The binder covers a mostly helical face of proteasome assembly chaperone 3 from Pichia, where a hydrophobic patch is rimmed by charged side chains. It is a 90-residue minibinder that lays two helices and nearby loops across this surface.

Target sequence: MNSYLKTQTITTTLEPPTGDKFQLAAILPLVKPTRESTNDIPITLHLSKVGADTPLGCYVYSIYDNKNKEVYQTLLNNGEETLVDLTKKIGLLVSKKYGIPTYVSMSGSWSLEDLISTVKLIVDFIDESY

Starting binder: MFIVKIKAPGKKNDKRVKRVVRLIKLFFKVFGIKLEKIRVVRGDKATIEAKFTSPDDDDLPFKIDILEAFLSSDSNELVEEVIIDVEDED

Predicted complex (target, then binder):
């Protein structure tokens, strides 16, 4: 049927131990990306707080330059300036960990304390998808 | 045993320093890293020192990247400088 698709889309709800639940919509490459492999299919992550009536807050595109070990980022939407730094952090960390470009969006009310657990849950979710 | 040293944005009793200490403790709890000791050393700008052991060091560099990224936010003005020394005291 879709045997030649290069990605899969997964929607799930993640529950941090001390924070509010959030919804994750992920578009993942079918083959797990690693820094050793050249992979131009990005990871796309959309994070939203469960039950929040919020517009798209922030959206960041991140590219990892494996040669120079640097991450370059571009804001695609900055409607919520308070989320820009947090969205960039997720994009930076995921792009660096897997060595691929990422699209990350966040909506809802997030604090820095929430994001430490959120990053762990996202990385665990990605690793468990393969 | 490892130690991370973080230059705080103010003196020991500054609310931002307390927030940084809470973030460090949360980070260690979330990632299953055993925090052995944490202290705040006085100065014009306080220094936060955290000593810890890690149960598995395969992914420790990435975990330290996470800590550094969250603490080095200019938009939150949490820290002025993060210096991460990994020392084996054993």
């Amino acid at each position: 049927m879709n045997s030649y698709l290069k990605t899969q889309t997964i929607t799930t709800t993640l529950e941090p131990p001390t924070g509010d639940k959030f919804q994750l919509a992920a578009i993942l490459p079918l083959v797990k990306p690693t820094r050793e492999s050249t992979n131009d299919i990005p990871i796309t992550l959309h994070l939203s707080k469960v039950g929040a009536d919020t517009p798209l807050g922030c959206y960041v595109y991140s590219i990892y330059d494996n040669k120079n070990k640097e991450v370059y980022q571009t804001l695609l939407n900055n409607g919520e300036e308070t989320l820009v730094d947090l969205t960039k952090k997720i994009g930076l960390l995921v792009s660096k960990k897997y060595g691929i470009p990422t699209y990350v969006s966040m909506s809802g009310s997030w604090s820095l304390e929430d994001l430490i657990s959120t990053v762990k849950l996202i990385v665990d979710f990605i690793d468990e998808s393969y | 045993m490892f130690i991370v040293k973080i230059k705080a944005p103010g003196k020991k009793n500054d609310k931002r320093v307390k927030r940084v200490v809470r973030l460090i403790k949360l980070f260690f709890k979330v990632f299953g890293i055993k925090l052995e000791k944490i202290r705040v050393v006085r100065g014009d700008k306080a220094t936060i020192e955290a000593k810890f052991t890690s149960p598995d060091d395969d992914d420790l560099p990435f975990k330290i990247d996470i800590l550094e990224a969250f603490l080095s936010s200019d938009s939150n003005e949490l820290v002025e400088e993060v210096i991460i020394d990994v020392e084996d005291e054993d």

The target's patch includes Leu93, Leu112, Ile116, Val119 and Val123, with Asp85, Lys89, Lys96, Lys97, Glu113 and Lys120 around it. All structures and outcomes here are computed, with each modelled complex assessed at its interface; nothing is measured. Substitutions are always in the binder, and each step is compared with the running best.

## Step 1: Helix 1 and peripheral positions

The substitutions are Leu26→Tyr/Thr53→Ser/Asp74→Lys/Ser75→Asn. Leu26 rests against target Glu113 and Ile116, Ser75 grazes target Asp85, and the other two make no lasting contact.

Predicted affinity increases, and all four are carried forward. Tyr26 keeps Ile116 and hydrogen-bonds to target Thr18, while Lys74 and Asn75 brush target Glu81 and Asp85. The larger ring and a positive charge near those acids could both help, but their effects aren't separated.

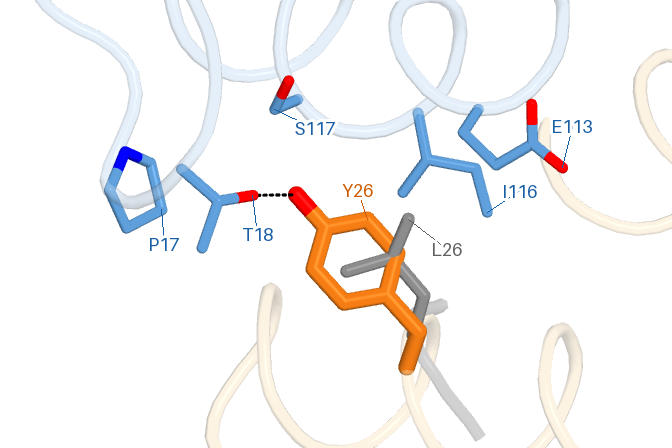
Leu26→Tyr near target Thr18, Glu113 and Ile116, with the old side chain gray, the new one orange and target residues blue. These views use one predicted model apiece and draw its polar contacts as dashes; only those that persist from model to model count as bonds in the text.

## Step 2: Aromatics on both helices

Next comes Val30→Tyr/Ile66→Trp/Lys74→Asn. Val30 contacts target Ile116 and Lys120, Ile66 sits on target Leu93, Ile116 and Val119, and Lys74 skims the acidic rim.

The predicted loss is large. Tyr30 trades Lys120 for target Pro17 and Ser117, and Trp66 keeps its partners and adds Lys120. Contacts alone don't explain this, though tryptophan may crowd the middle of the patch.

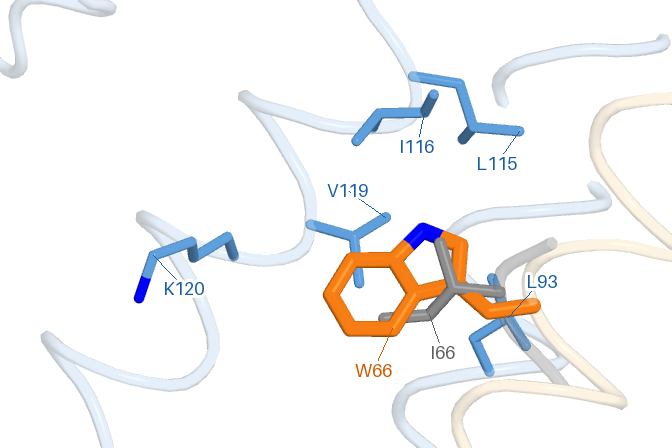
Ile66→Trp among target Leu93, Ile116, Val119 and Lys120.

## Step 3: Charged positions and a ring

This variant carries Phe27→Tyr/Asp59→Val/Asp65→Asn/Lys74→Met. Phe27 lies on target Ile116, Asp59 and Asp65 form salt bridges with target Lys97 and Lys96 respectively, and Lys74 is peripheral.

Predicted affinity decreases sharply, and no reliable binding arrangement emerges. There are no new contacts to interpret, but removing both acids opposite the lysines is a plausible cause.

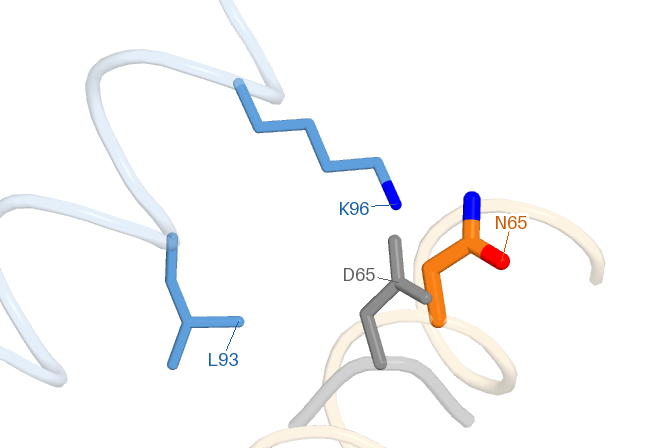
Asp65→Asn beside target Leu93 and Lys96, with the variant overlaid on the earlier pose.

## Step 4: Helix 2 and the following loop

In Asp65→Gln/Ile66→Tyr/Lys74→His/Leu78→Ile, the old residues pair with target Lys96 (Asp65), cover the patch (Ile66), brush target Asp85 (Lys74) and touch target Leu112 (Leu78).

The set is predicted to be strongly deleterious. Gln65 gives up the salt bridge, Tyr66 loses target Ile116, and Ile78 only grazes Leu112. His74 hydrogen-bonds to target Asp85 and Lys89, apparently without compensating. The missing charge and another ring at 66 are both suspects.

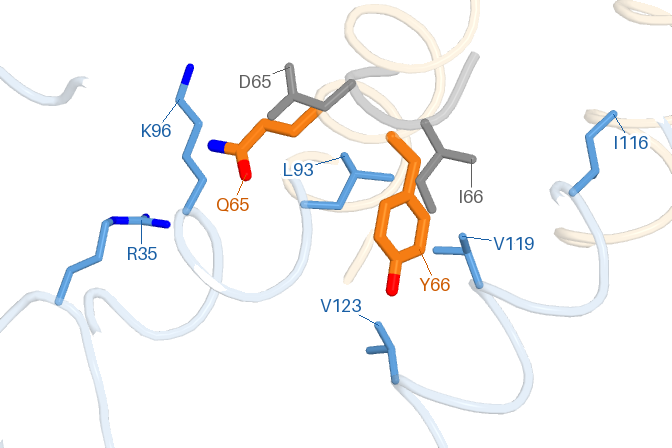
Ile66→Tyr/Asp65→Gln with target Arg35, Leu93, Lys96 and Val119.

## Step 5: Hydrophobic replacements

Here the change is Tyr26→Ile/Asp59→Trp/Asn76→Phe. Tyr26 contacts target Thr18 and Ile116, Asp59 pairs with target Lys97, and Asn76 leans on target Leu112.

Predicted affinity decreases. Ile26 retains only Ile116, Trp59 lies along Lys97 with no charge to offer, and Phe76 adds target Leu86. Extra nonpolar surface seems a poor exchange for what the tyrosine and aspartate supply.

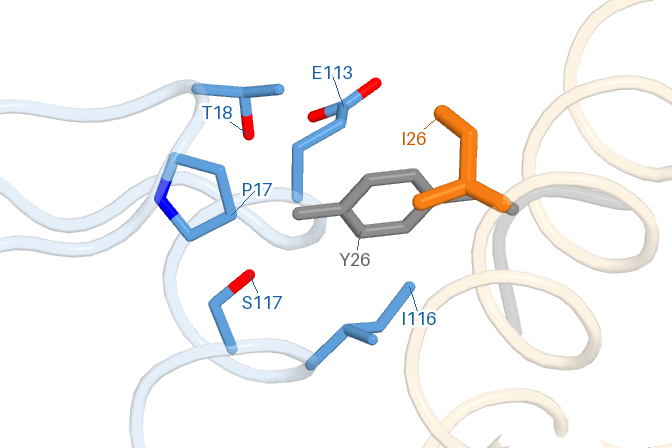
Tyr26→Ile near target Thr18, Glu113 and Ile116.

## Step 6: Small and acidic side chains

The step introduces Asp65→Ser/Ala69→Asp/Lys74→Asp/Leu78→Ala. Beforehand, these positions meet target Lys96, Leu93, the Glu81/Asp85 rim and Leu112, respectively.

A large predicted loss follows. Ser65, Asp74 and Ala78 have no stable partners, and Asp69 only skims target Lys89, Leu92 and Leu93. Besides losing the Lys96 salt bridge, the variant puts a carboxylate beside leucines, which is probably costly to desolvate.

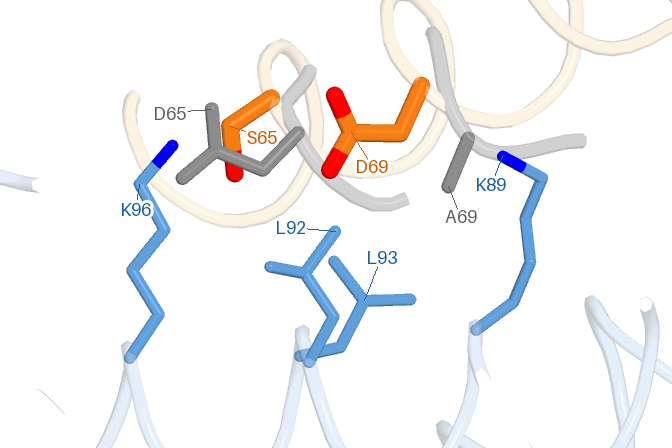
Ala69→Asp/Asp65→Ser facing target Lys89, Leu92, Leu93 and Lys96.

## Step 7: The tyrosine hydroxyl and the loop

Tyr26→Phe/Asn76→Gly/Leu78→Met removes the hydroxyl bonded to target Thr18 and replaces two residues touching target Leu112.

The combination is predicted to be neutral and isn't kept. Phe26 stays on target Ile116, while Gly76 and Met78 lose contact. This suggests that the Thr18 hydrogen bond and these loop contacts are dispensable, and that the ring may be what counts at 26.

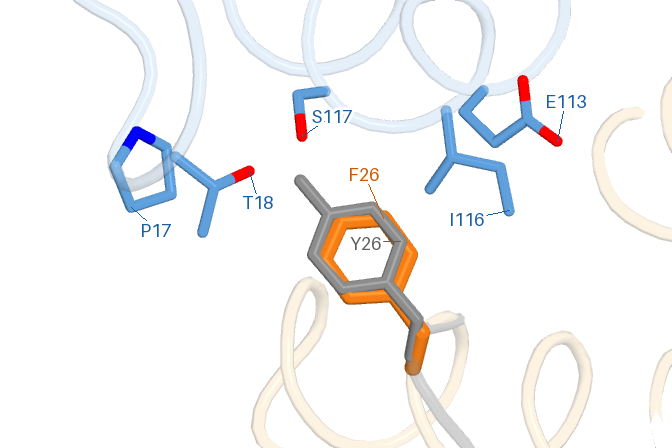
Tyr26→Phe near target Thr18 and Ile116.

## Step 8: Moving the aromatics

The substitutions are Phe27→Asp/Phe31→Asp/Ser72→Tyr/Lys74→Phe. Both phenylalanines cover target Ile116, and Phe31 also meets target Lys120. Ser72 and Lys74 lightly touch the rim.

The result is a predicted loss, and the binder shifts position. Asp31 pairs with Lys120 and Phe74 reaches target Leu112 and Glu113, but Asp27 hardly meets Ile116. Binder Arg19 also loses its salt bridge to Glu113. Stripping hydrophobic cover from Ile116 may unsettle helix 1.

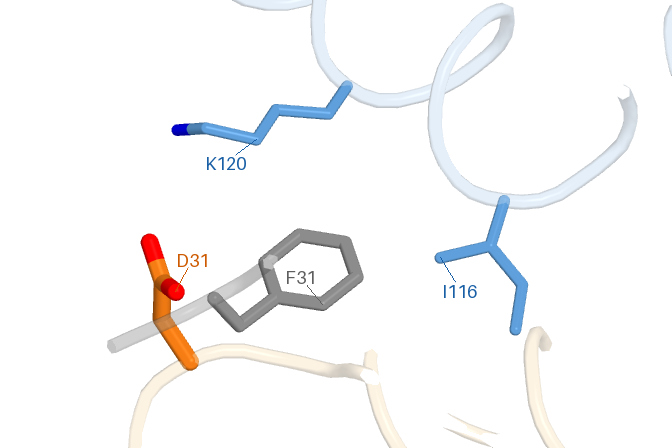
Phe31→Asp beside target Ile116 and Lys120.

## Step 9: The face of helix 1

Now the variant is Arg19→Trp/Leu23→Arg/Val30→Trp/Phe31→Glu. Arg19 pairs with target Glu113, Leu23 rests against it, and Val30 and Phe31 contact target Ile116 and Lys120.

Predicted affinity is essentially unchanged, so the running best stands. Trp19 makes no lasting contact, but Arg23 takes over the salt bridge. Trp30 covers target Pro17, Ile116 and Ser117, perhaps offsetting Glu31's slight contact. Bulk at 30 is thus tolerable in this setting, which shifts suspicion in step 2 toward the other substitutions.

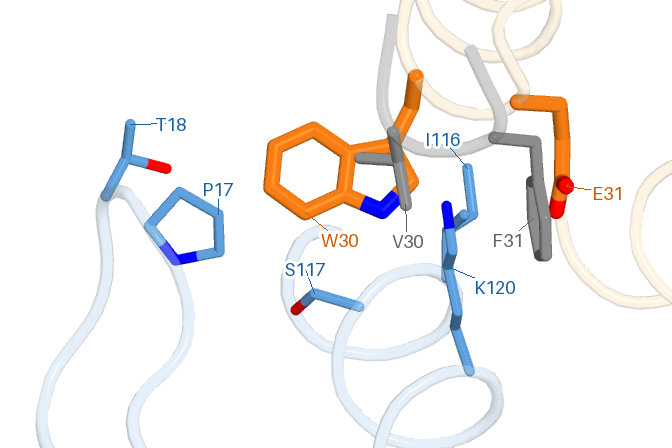
Val30→Trp/Phe31→Glu near target Pro17, Ile116, Ser117 and Lys120.

## Step 10: Position 62

Phe62→Leu is made alone. The phenylalanine spans target Leu93, Lys97, Val119 and Val123.

Predicted affinity decreases steeply. Leu62 touches target Leu93, Lys96 and Lys97 but neither valine, and binder Ile66 loses target Ile116 and Val119. The loss belongs to this one substitution, probably because leucine cannot fill the space the ring occupies.

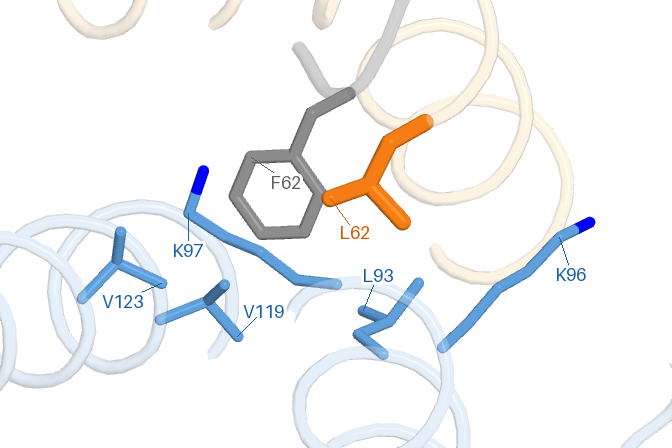
Phe62→Leu among target Leu93, Lys97, Val119 and Val123.

## Step 11: The end of helix 2

This step makes Ser72→Arg/Ser73→Ala/Asn75→Tyr. Ser73 hydrogen-bonds to target Asp85 and touches target Leu112, while Ser72 grazes target Lys89 and Asn75 brushes the region around target Thr82.

The trio is predicted to be deleterious. Ala73 contacts Lys89 and Leu112, but Arg72 and Tyr75 find no partner, and binder Lys74 displaces Arg19 as the salt-bridge partner of target Glu113. Ser73's hydrogen bond also disappears in neutral step 7, so its loss is an incomplete explanation.

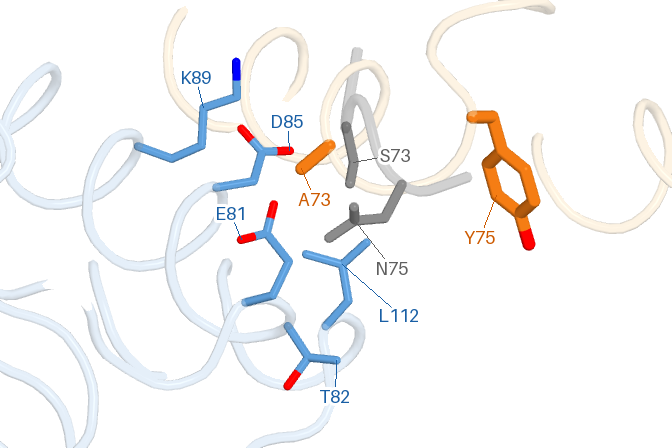
Ser73→Ala/Asn75→Tyr near target Thr82, Asp85, Lys89 and Leu112.

## Step 12: Position 70

The sole substitution is Phe70→Ile, where the ring sits against target Leu112, Leu115 and Ile116.

Predicted affinity increases, making this the running best. Ile70 keeps Leu112 and Ile116 but drops Leu115, and binder Ile66 no longer reaches Ile116. The contacts don't account for the gain; a compact branched side chain may simply fit with less strain.

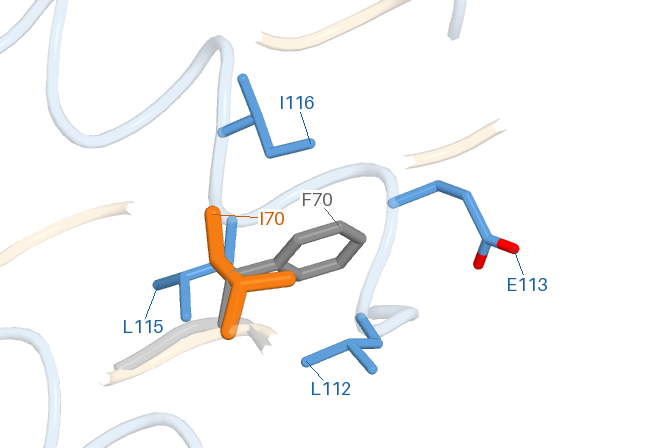
Phe70→Ile against target Leu112, Leu115 and Ile116.

## Step 13: Across the patch

Val30→Ser/Phe62→Gln/Ile70→Met/Lys74→Tyr replaces residues contacting target Ile116 and Lys120 (Val30), Leu93, Lys97 and Val123 (Phe62), Leu112 and Ile116 (Ile70), and, faintly, Asp85 (Lys74).

There is a large predicted loss, and the complex can't be modelled with confidence. Given step 10, losing Phe62 is the leading suspect, so little can be concluded about the others.

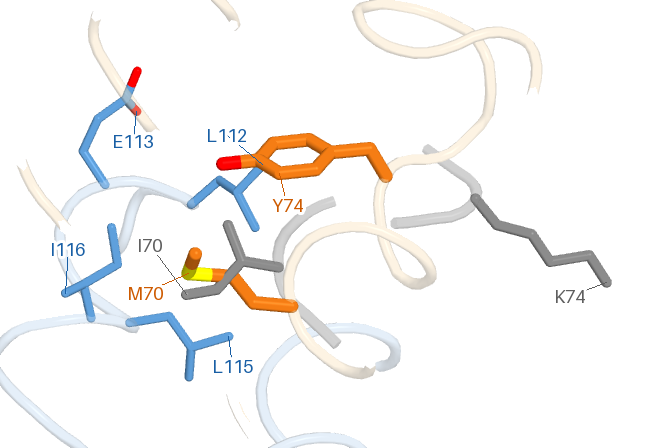
Ile70→Met/Lys74→Tyr, overlaid on the earlier pose, with target Leu112, Glu113 and Ile116.

## Step 14: Around the interface edge

In Lys5→Arg/Pro61→Glu/Asn76→Glu, only Asn76 starts with a steady contact, to target Leu112.

The set is predicted to be beneficial and joins the running best. Glu61 forms salt bridges with target Arg35 and Lys96, while Arg5 makes no contact and Glu76 just grazes Leu112. Binder Phe62 also regains target Val119. Glu61 is the likeliest contributor, since it complements a basic rim, though it isn't tested alone.

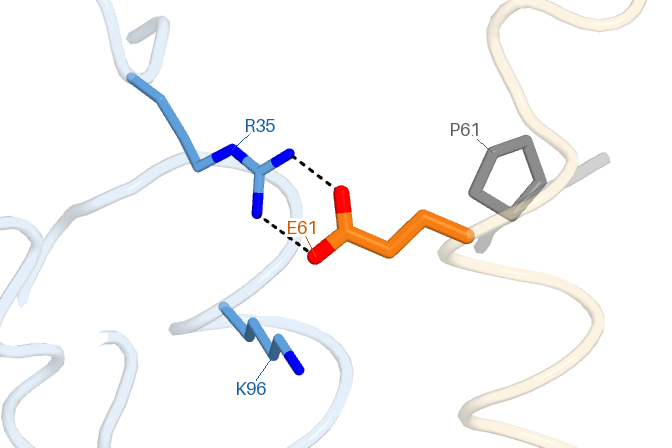
Pro61→Glu with target Arg35 and Lys96.

## Step 15: A distant loop and position 72

The variant is Gly10→Met/Lys11→Ser/Ser72→Thr. The first two positions have no stable target partner, and Ser72 now hydrogen-bonds to target Lys89.

Predicted affinity holds about level, and the substitutions are left behind. Met10 and Ser11 remain uninvolved, and Thr72 has a backbone hydrogen bond to Lys89, so the interface probably sees little difference.

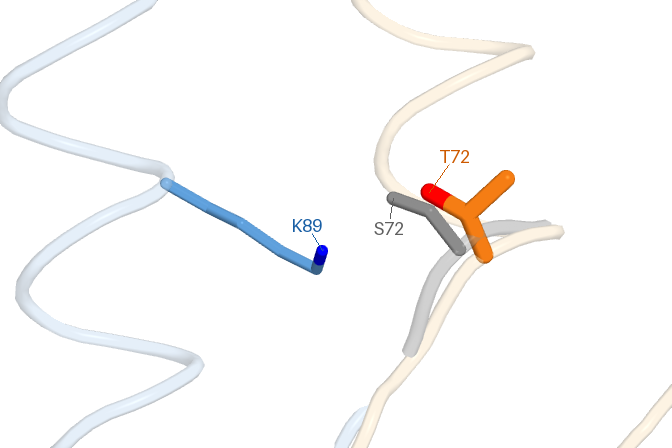
Ser72→Thr beside target Lys89.

## Step 16: Polar contacts on the rim

Arg19→Gln/Tyr26→Arg/Asp59→Asn alters the salt-bridge partners of target Glu113 and Lys97, along with the ring touching target Thr18, Glu113 and Ile116.

Predicted affinity decreases greatly. Gln19 loses contact, and Asn59 manages only a hydrogen bond to Lys97. Arg26 keeps Thr18 and Ile116, but binder Leu23 and Phe27 lose target Leu112 and Ile116, respectively. Lost charge pairing and looser helix 1 packing may both contribute.

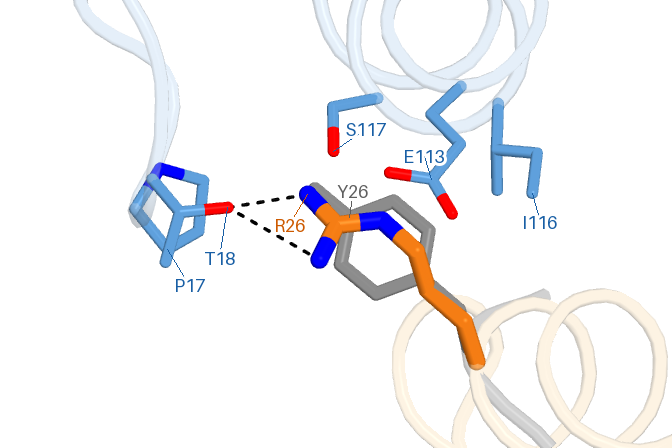
Tyr26→Arg near target Thr18, Glu113 and Ile116.

## What the target wants

The overall best is the step 14 design, with a confidently modelled interface and a large predicted gain over the start. It carries Lys5→Arg/Leu26→Tyr/Thr53→Ser/Pro61→Glu/Phe70→Ile/Asp74→Lys/Ser75→Asn/Asn76→Glu.

Final binder: MFIVRIKAPGKKNDKRVKRVVRLIKYFFKVFGIKLEKIRVVRGDKATIEAKFSSPDDDDLEFKIDILEAILSSKNEELVEEVIIDVEDED

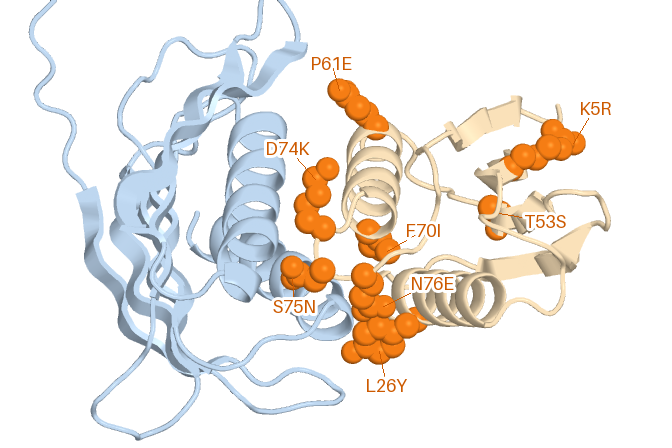
The final complex, with the target pale blue, the binder pale orange and side chains that differ from the start as orange spheres.

The predictions favor hydrophobic side chains sized to each part of the patch. The clearest evidence is for binder Phe62 over target Leu93, Val119 and Val123, and for the smaller Ile70 on target Leu112 and Ile116. Combined substitutions also point to Ile66, a small nonpolar residue at 69, and aromatics at 26 and 27 over target Ile116.

At the rim, the predictions favor acids at binder 59, 61 and 65, facing target Lys97, Lys96 and Arg35, and an arginine at 19 or 23 for target Glu113. Lys74 is worth keeping, although it is only ever replaced alongside other residues.

The changes to avoid, going by these predictions, are shrinking Phe62, putting large rings at 66, placing acids at 27 or 69 against the hydrophobic patch, and neutralizing Asp59 or Asp65.